# An antibody Fv against a MerR family regulator

The target was a MerR family transcriptional regulator from an unclassified Polaromonas, possibly just one domain of the protein.

Target sequence: MSTNFILTEITGLILEEETELSLADLCRACSAQTDWIVELVNEGVLVPADEAFASPPEQWRFTGVHMQRAKVALRLQNDLGVNLAGAALALDLLDELETLRERLHRLEGR

Starting design: VH: EVQLQQSGAELVRPGALVKLSCKASGFSIRSRFMHWVKQRPEQGLELIGWIDTRKQEAIYDPKFQDKASITADTSSNTAYLQLSSLTSEDTAVYYCARADSSKNMYWGQGTTLTVSS VL: DIKMTQSPSSMSASLGESVTITCKASRDILKILSWYQQKPWKSPKTLIYYANKLVDGVPSRFSGSGSGQDYSLTISSLESDDTATYYCLQHYTSVHTFGSGTKLELK

The site combined a helical stretch (Asp35 to Asn42) with a neighboring segment (Ala49 to Arg61). It was rich in acidic residues but also offered hydrophobic surface at Val38, Val41, Phe53 and Trp60. Binder residues are marked HC (heavy chain) or LC (light chain) and numbered sequentially along each chain; unmarked residues belong to the target. All structures and binding changes were computed, and none was measured in the lab.

## Variant 1

Applied to the starting design, HC lysine 103 to histidine, LC tyrosine 50 to aspartate and LC histidine 96 to valine were predicted to disfavor binding. No reliable complex emerged. LC Tyr50 had rested against Val41, an unlikely partner for a carboxylate, and valine could not reproduce the hydrogen bond from LC His96 to the Ala54 backbone.

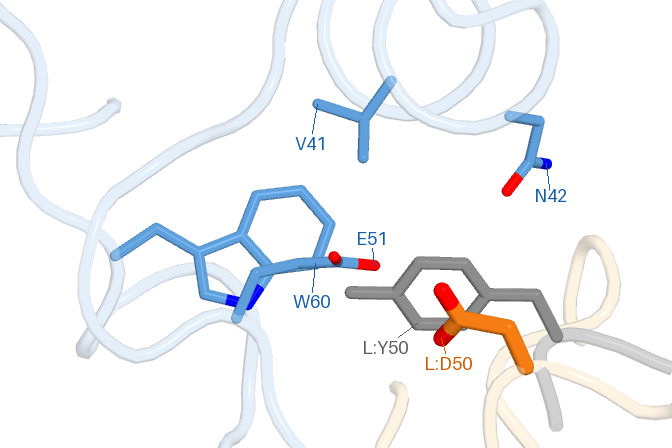
LC tyrosine 50 to aspartate near Val41 and Trp60, with the old side chain gray, the new one orange and target residues blue. Throughout, dashed lines are the polar contacts of just the one model drawn; the text follows the consensus of the predictions, so the two can differ.

## Variant 2

With HC arginine 32 to isoleucine, HC arginine 54 to glutamine, HC asparagine 104 to arginine and LC tyrosine 92 to asparagine, the design was a much weaker predicted binder. Its placement was uncertain. Losing the HC Arg54 salt bridges to Glu20 and Asp50, or the LC Tyr92 contact with Pro57, may have contributed.

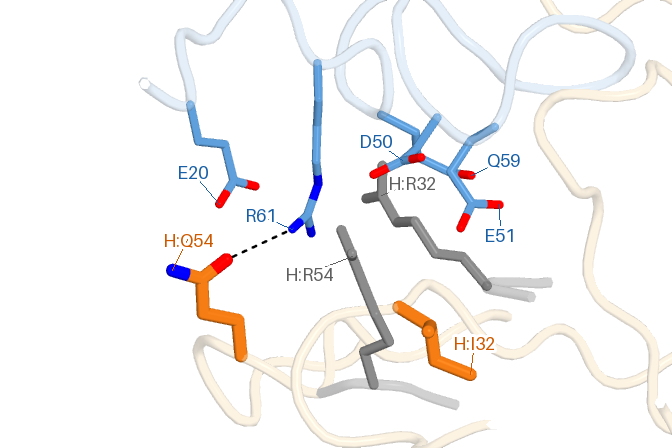
HC arginine 32 to isoleucine and arginine 54 to glutamine near Glu20, Asp50 and Arg61.

## Variant 3

Predicted binding went down sharply with HC serine 101 to alanine, LC leucine 30 to valine and LC threonine 93 to asparagine. The model settled on no clear arrangement. Only LC Leu30 had made substantial contacts, lying against Asp35 and Val38, which the shorter valine may have struggled to reach.

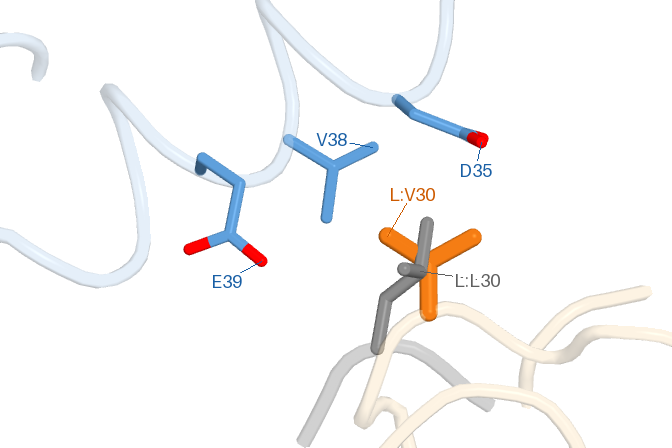
LC leucine 30 to valine near Asp35, Val38 and Glu39.

## Variant 4

HC arginine 32 to tryptophan, HC phenylalanine 33 to methionine, LC tyrosine 50 to aspartate and LC histidine 91 to phenylalanine strongly disfavored modelled binding. The docking was unreliable. HC Phe33 had covered Ser55 and Gln59, while LC His91 had hydrogen-bonded to the backbone of Phe53 and Ser55, something a phenyl ring cannot do.

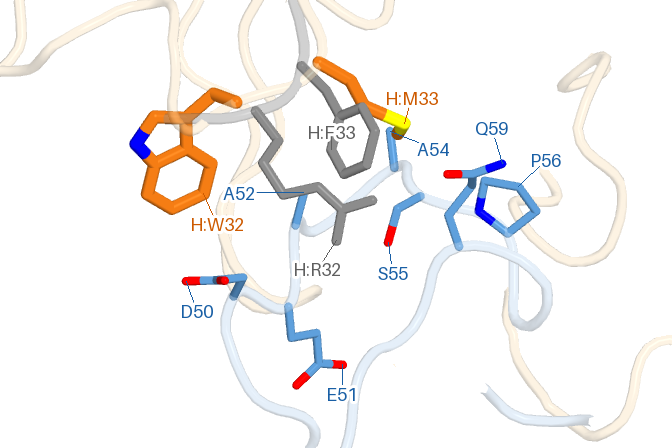
HC phenylalanine 33 to methionine and arginine 32 to tryptophan, laid onto the earlier pose near Asp50, Ser55 and Gln59.

## Variant 5

The variant carrying HC arginine 32 to aspartate and LC tyrosine 92 to leucine was expected to be a far weaker binder. It could not be placed with confidence. HC Arg32 had touched Asp50, so the charge reversal plausibly introduced repulsion, although the ring beside Pro57 was removed too.

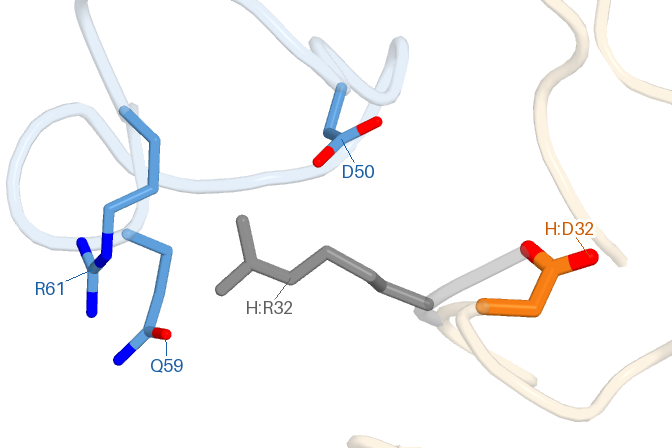
HC arginine 32 to aspartate, laid onto the earlier pose near Asp50 and Arg61.

## Variant 6

With HC phenylalanine 33 to asparagine, HC serine 101 to tyrosine and LC tyrosine 50 to glutamate, computed binding fell steeply. No dependable structure resulted. The rings against Gln59 and Val41 had both given way to polar groups, probably at a cost in packing. The starting design remained the working design.

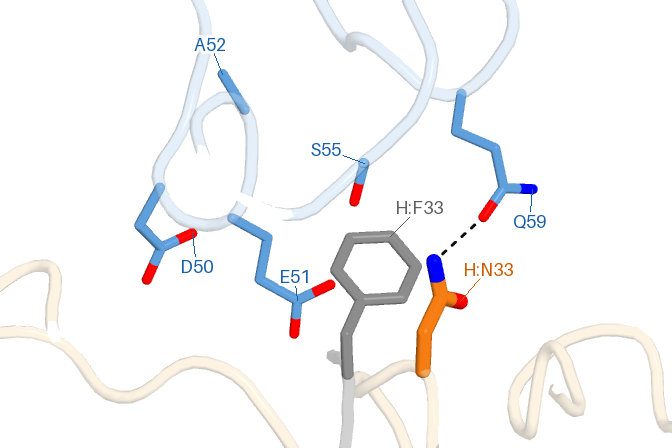
HC phenylalanine 33 to asparagine near Ser55 and Gln59.

## Variant 7

Applied to the working design, HC asparagine 104 to threonine and LC histidine 96 to glutamine were predicted to favor binding. HC Thr104 made no consistent contact, and LC Gln96 stayed against Pro56 without the hydrogen bond to Ala54.

The benefit may have come from resettling nearby. HC His35 gained a hydrogen bond to Gln59, HC Trp50 reached Glu58, and LC Tyr92 exchanged its Pro57 contact for a hydrogen bond to Asp35. Meanwhile, HC Phe33 left Ser55 and HC Arg54 lost its bridge to Asp50. Both replacements were carried forward.

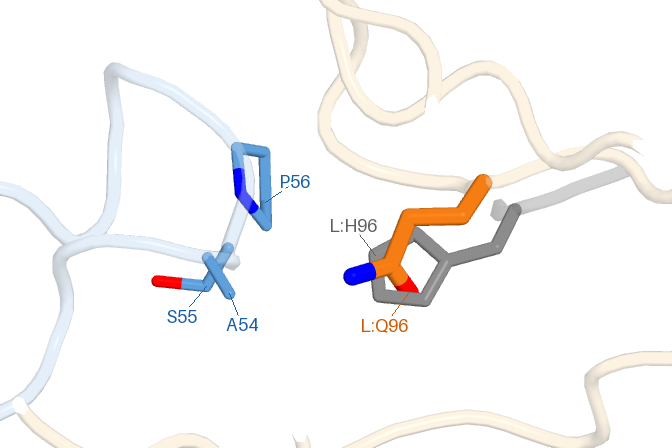
LC histidine 96 to glutamine near Ala54, Ser55 and Pro56.

## Variant 8

With HC aspartate 100 to glutamate and LC serine 94 to proline, the working design became a weaker predicted binder. Proline still touched Glu58 but lacked the hydroxyl that had hydrogen-bonded to it, a plausible cost. HC Glu100 only grazed the target, and HC Lys103 lost its packing with Phe53.

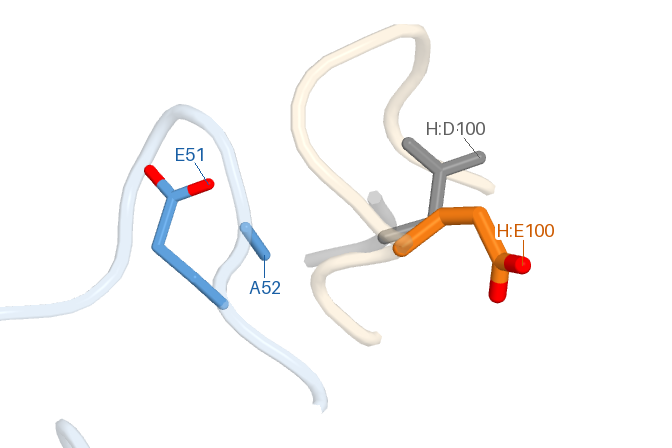
HC aspartate 100 to glutamate near Glu51 and Ala52.

## Variant 9

Modelled binding dropped greatly with HC aspartate 100 to tyrosine and LC leucine 30 to glycine. The complex was poorly defined. Glycine left no side chain to cover Asp35 and Val38, while tyrosine added bulk near Glu51; either could have mattered.

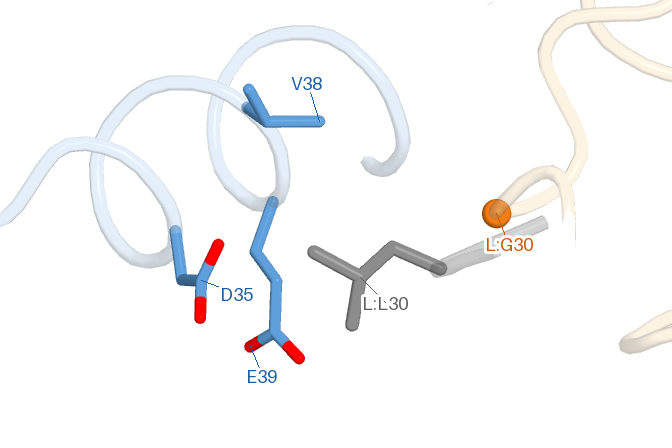
LC leucine 30 to glycine near Asp35, Val38 and Glu39.

## Variant 10

HC serine 31 to alanine, HC arginine 32 to tryptophan, HC aspartate 52 to threonine and LC threonine 93 to serine heavily disfavored predicted binding. No trustworthy pose was found. HC Arg32, by then salt-bridged to Asp50, was the only one with more than a glancing contact, but its share of the loss was unknown.

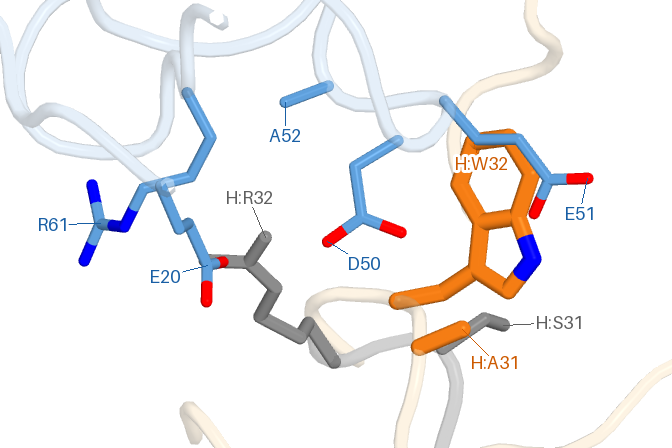
HC arginine 32 to tryptophan and serine 31 to alanine, laid onto the earlier pose near Asp50 and Arg61.

## Variant 11

The variant with HC serine 31 to proline, HC arginine 98 to tyrosine and LC leucine 30 to isoleucine was computed to be a weaker binder. Isoleucine preserved the packing with Asp35 and Val38 and the backbone hydrogen bond to Asn42. The HC positions had scarcely engaged the target, so contacts did not explain the decline.

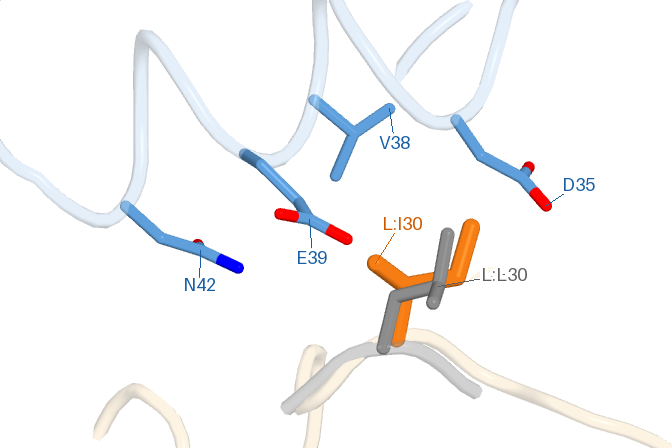
LC leucine 30 to isoleucine near Asp35, Val38 and Asn42.

## Variant 12

With HC arginine 32 to glycine, HC alanine 99 to phenylalanine, LC lysine 31 to threonine and LC tyrosine 92 to serine, expected binding went far down. The binder's position was unresolved. Serine was probably too short to inherit the LC Tyr92 hydrogen bond to Asp35, glycine could not pair with Asp50, and phenylalanine may have crowded the loop around Glu51.

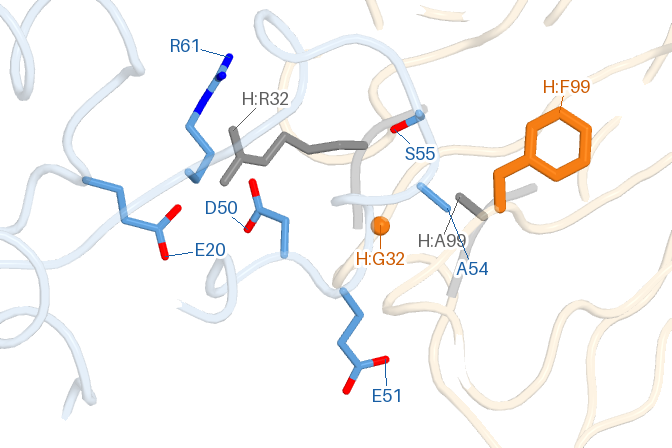
HC alanine 99 to phenylalanine and arginine 32 to glycine near Asp50, Glu51 and Ala54.

## Variant 13

Applied to the working design, HC serine 101 to asparagine, HC methionine 105 to glutamine and LC isoleucine 32 to leucine favored modelled binding. LC Leu32 kept Val38 and Trp60 and also reached Pro57, suggesting a better fit to this hydrophobic patch. HC Asn101 pressed against Glu51, which serine had only brushed, while HC Gln105 made no lasting contact.

Elsewhere, LC Tyr92 settled against Asp35, though HC Arg32 and HC Lys103 lost packing and LC Lys53 lost its hydrogen bond to Asn42. All three replacements were kept.

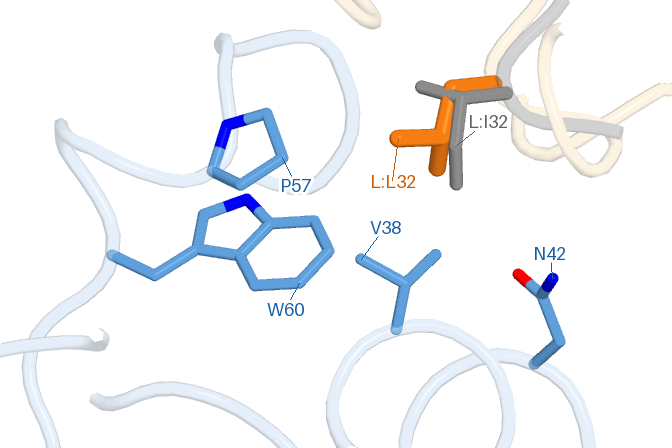
LC isoleucine 32 to leucine near Val38, Pro57 and Trp60.

## Variant 14

HC arginine 54 to aspartate, HC isoleucine 59 to asparagine, HC aspartate 100 to phenylalanine and LC histidine 91 to isoleucine gave a weaker predicted binder. HC Asp54 faced Glu20 with a like charge where there had been a salt bridge. LC Ile91 still lay against Ala54 and Ser55 but could not hydrogen-bond to the Ser55 backbone, and HC position 100 lost its backbone bond to Phe53. These polar losses plausibly added up.

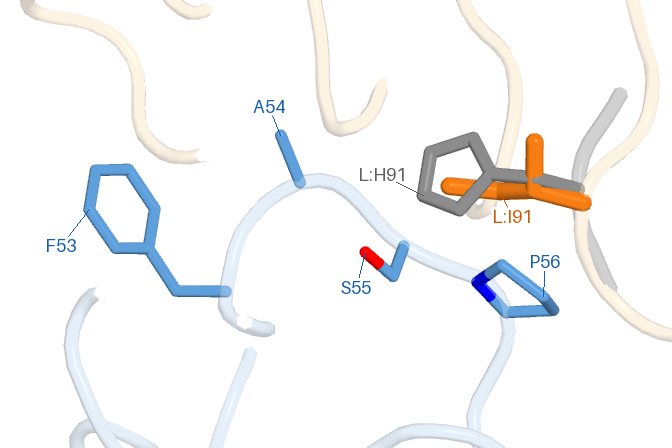
LC histidine 91 to isoleucine near Phe53, Ala54 and Ser55.

## Variant 15

Computed binding fell markedly with HC phenylalanine 33 to leucine, HC histidine 35 to leucine, LC serine 34 to lysine and LC tyrosine 50 to leucine. No convincing complex formed in the model. Leucine could not supply the HC His35 hydrogen bond to Gln59, and perhaps could not match the LC Tyr50 ring, which by then spanned Val41, Phe53 and Trp60. Lysine also added bulk beside Ala54.

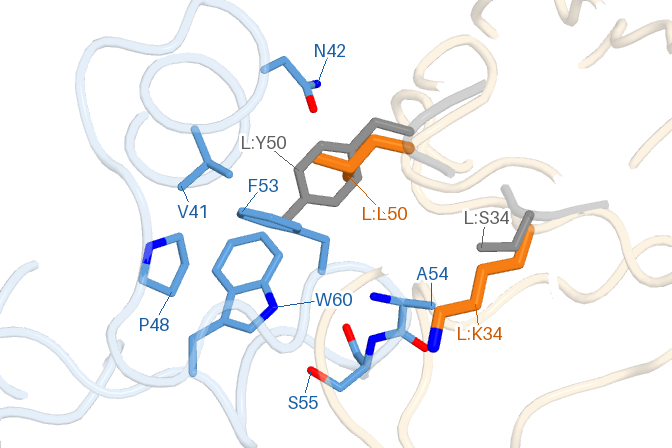
LC tyrosine 50 to leucine and serine 34 to lysine, laid onto the earlier pose near Val41, Ala54 and Trp60.

## Variant 16

HC phenylalanine 33 to valine, HC alanine 99 to valine, LC leucine 30 to methionine and LC tyrosine 49 to serine were predicted to disfavor binding. The main contacts survived; LC Met30 even added Glu39, and HC Val99 closed on Ala52. Smaller side chains against Gln59 and Phe53 may have buried less surface, and LC Tyr92 lost its packing with Asp35.

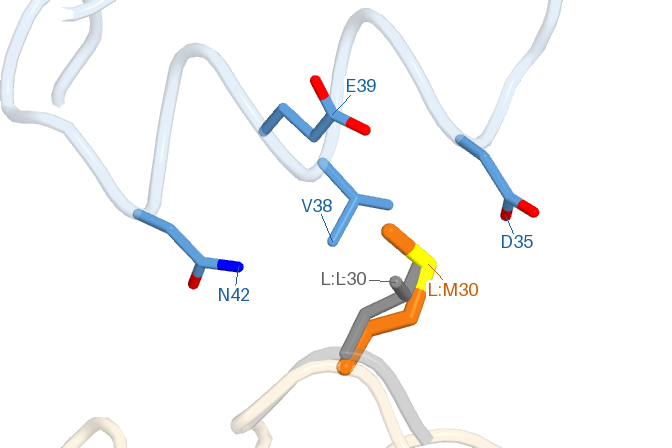
LC leucine 30 to methionine near Asp35, Val38 and Glu39.

## Variant 17

With HC isoleucine 29 to serine, HC arginine 32 to leucine, HC serine 102 to lysine and LC tyrosine 50 to phenylalanine, the design was a stronger predicted binder. LC Phe50 gave up Phe53 but held Val41 and Trp60, suggesting that the hydroxyl was dispensable. HC Ser29 and HC Leu32 made no persistent contacts, and HC Lys102 only skimmed the loop around Glu51.

HC Arg30 took over the salt bridge to Asp50, and HC Trp50 gained Pro56. HC Arg32 was therefore not essential, despite the earlier declines when it was replaced. All four replacements were carried forward.

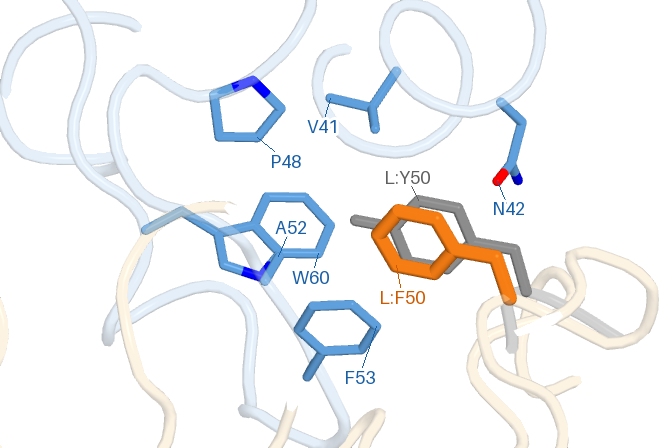
LC tyrosine 50 to phenylalanine near Val41, Phe53 and Trp60.

## What the predictions favored

The best design combined variants 7, 13 and 17. It was predicted to bind far better than the start, with moderate confidence in its interface.

Final design: VH: EVQLQQSGAELVRPGALVKLSCKASGFSSRSLFMHWVKQRPEQGLELIGWIDTRKQEAIYDPKFQDKASITADTSSNTAYLQLSSLTSEDTAVYYCARADNKKTQYWGQGTTLTVSS VL: DIKMTQSPSSMSASLGESVTITCKASRDILKLLSWYQQKPWKSPKTLIYFANKLVDGVPSRFSGSGSGQDYSLTISSLESDDTATYYCLQHYTSVQTFGSGTKLELK

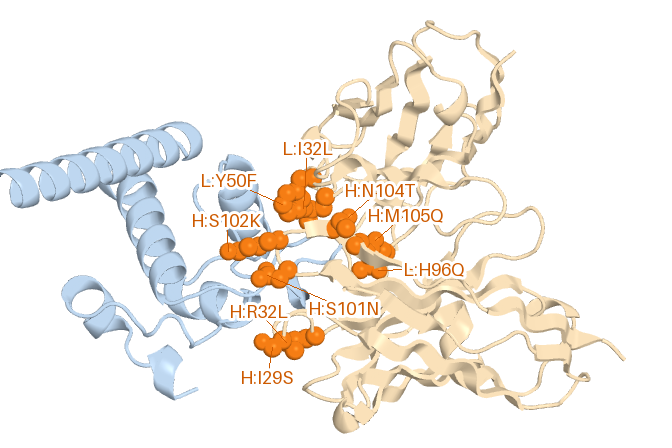
The final complex, with the target pale blue, the binder pale orange and side chains that differ from the start as orange spheres.

No replacement was tested alone, so the lessons were inferences. The predictions favored leucines at LC 30 and 32 over Val38, an aromatic ring at LC 50 against Val41 and Trp60, and LC Tyr49 and Val55 against Phe53. HC Phe33, HC Trp50 and LC Gln96 covered Pro56, Glu58 and Gln59.

Hydrogen bonds surrounded this packing: HC His35 to Gln59, LC His91 to the Ser55 backbone, LC Tyr92 to Asp35 and LC Ser94 to Glu58. Glu20 and Asp50 appeared to want a positive partner, finally HC Arg30, although HC Arg54 and Lys55 remained close to the like-charged Arg61.

The predictions argued against acidic side chains at LC 50, HC 32 and HC 54, against shrinking LC Leu30, HC Phe33 or LC Tyr92, and against trading those hydrogen-bonding side chains for nonpolar ones.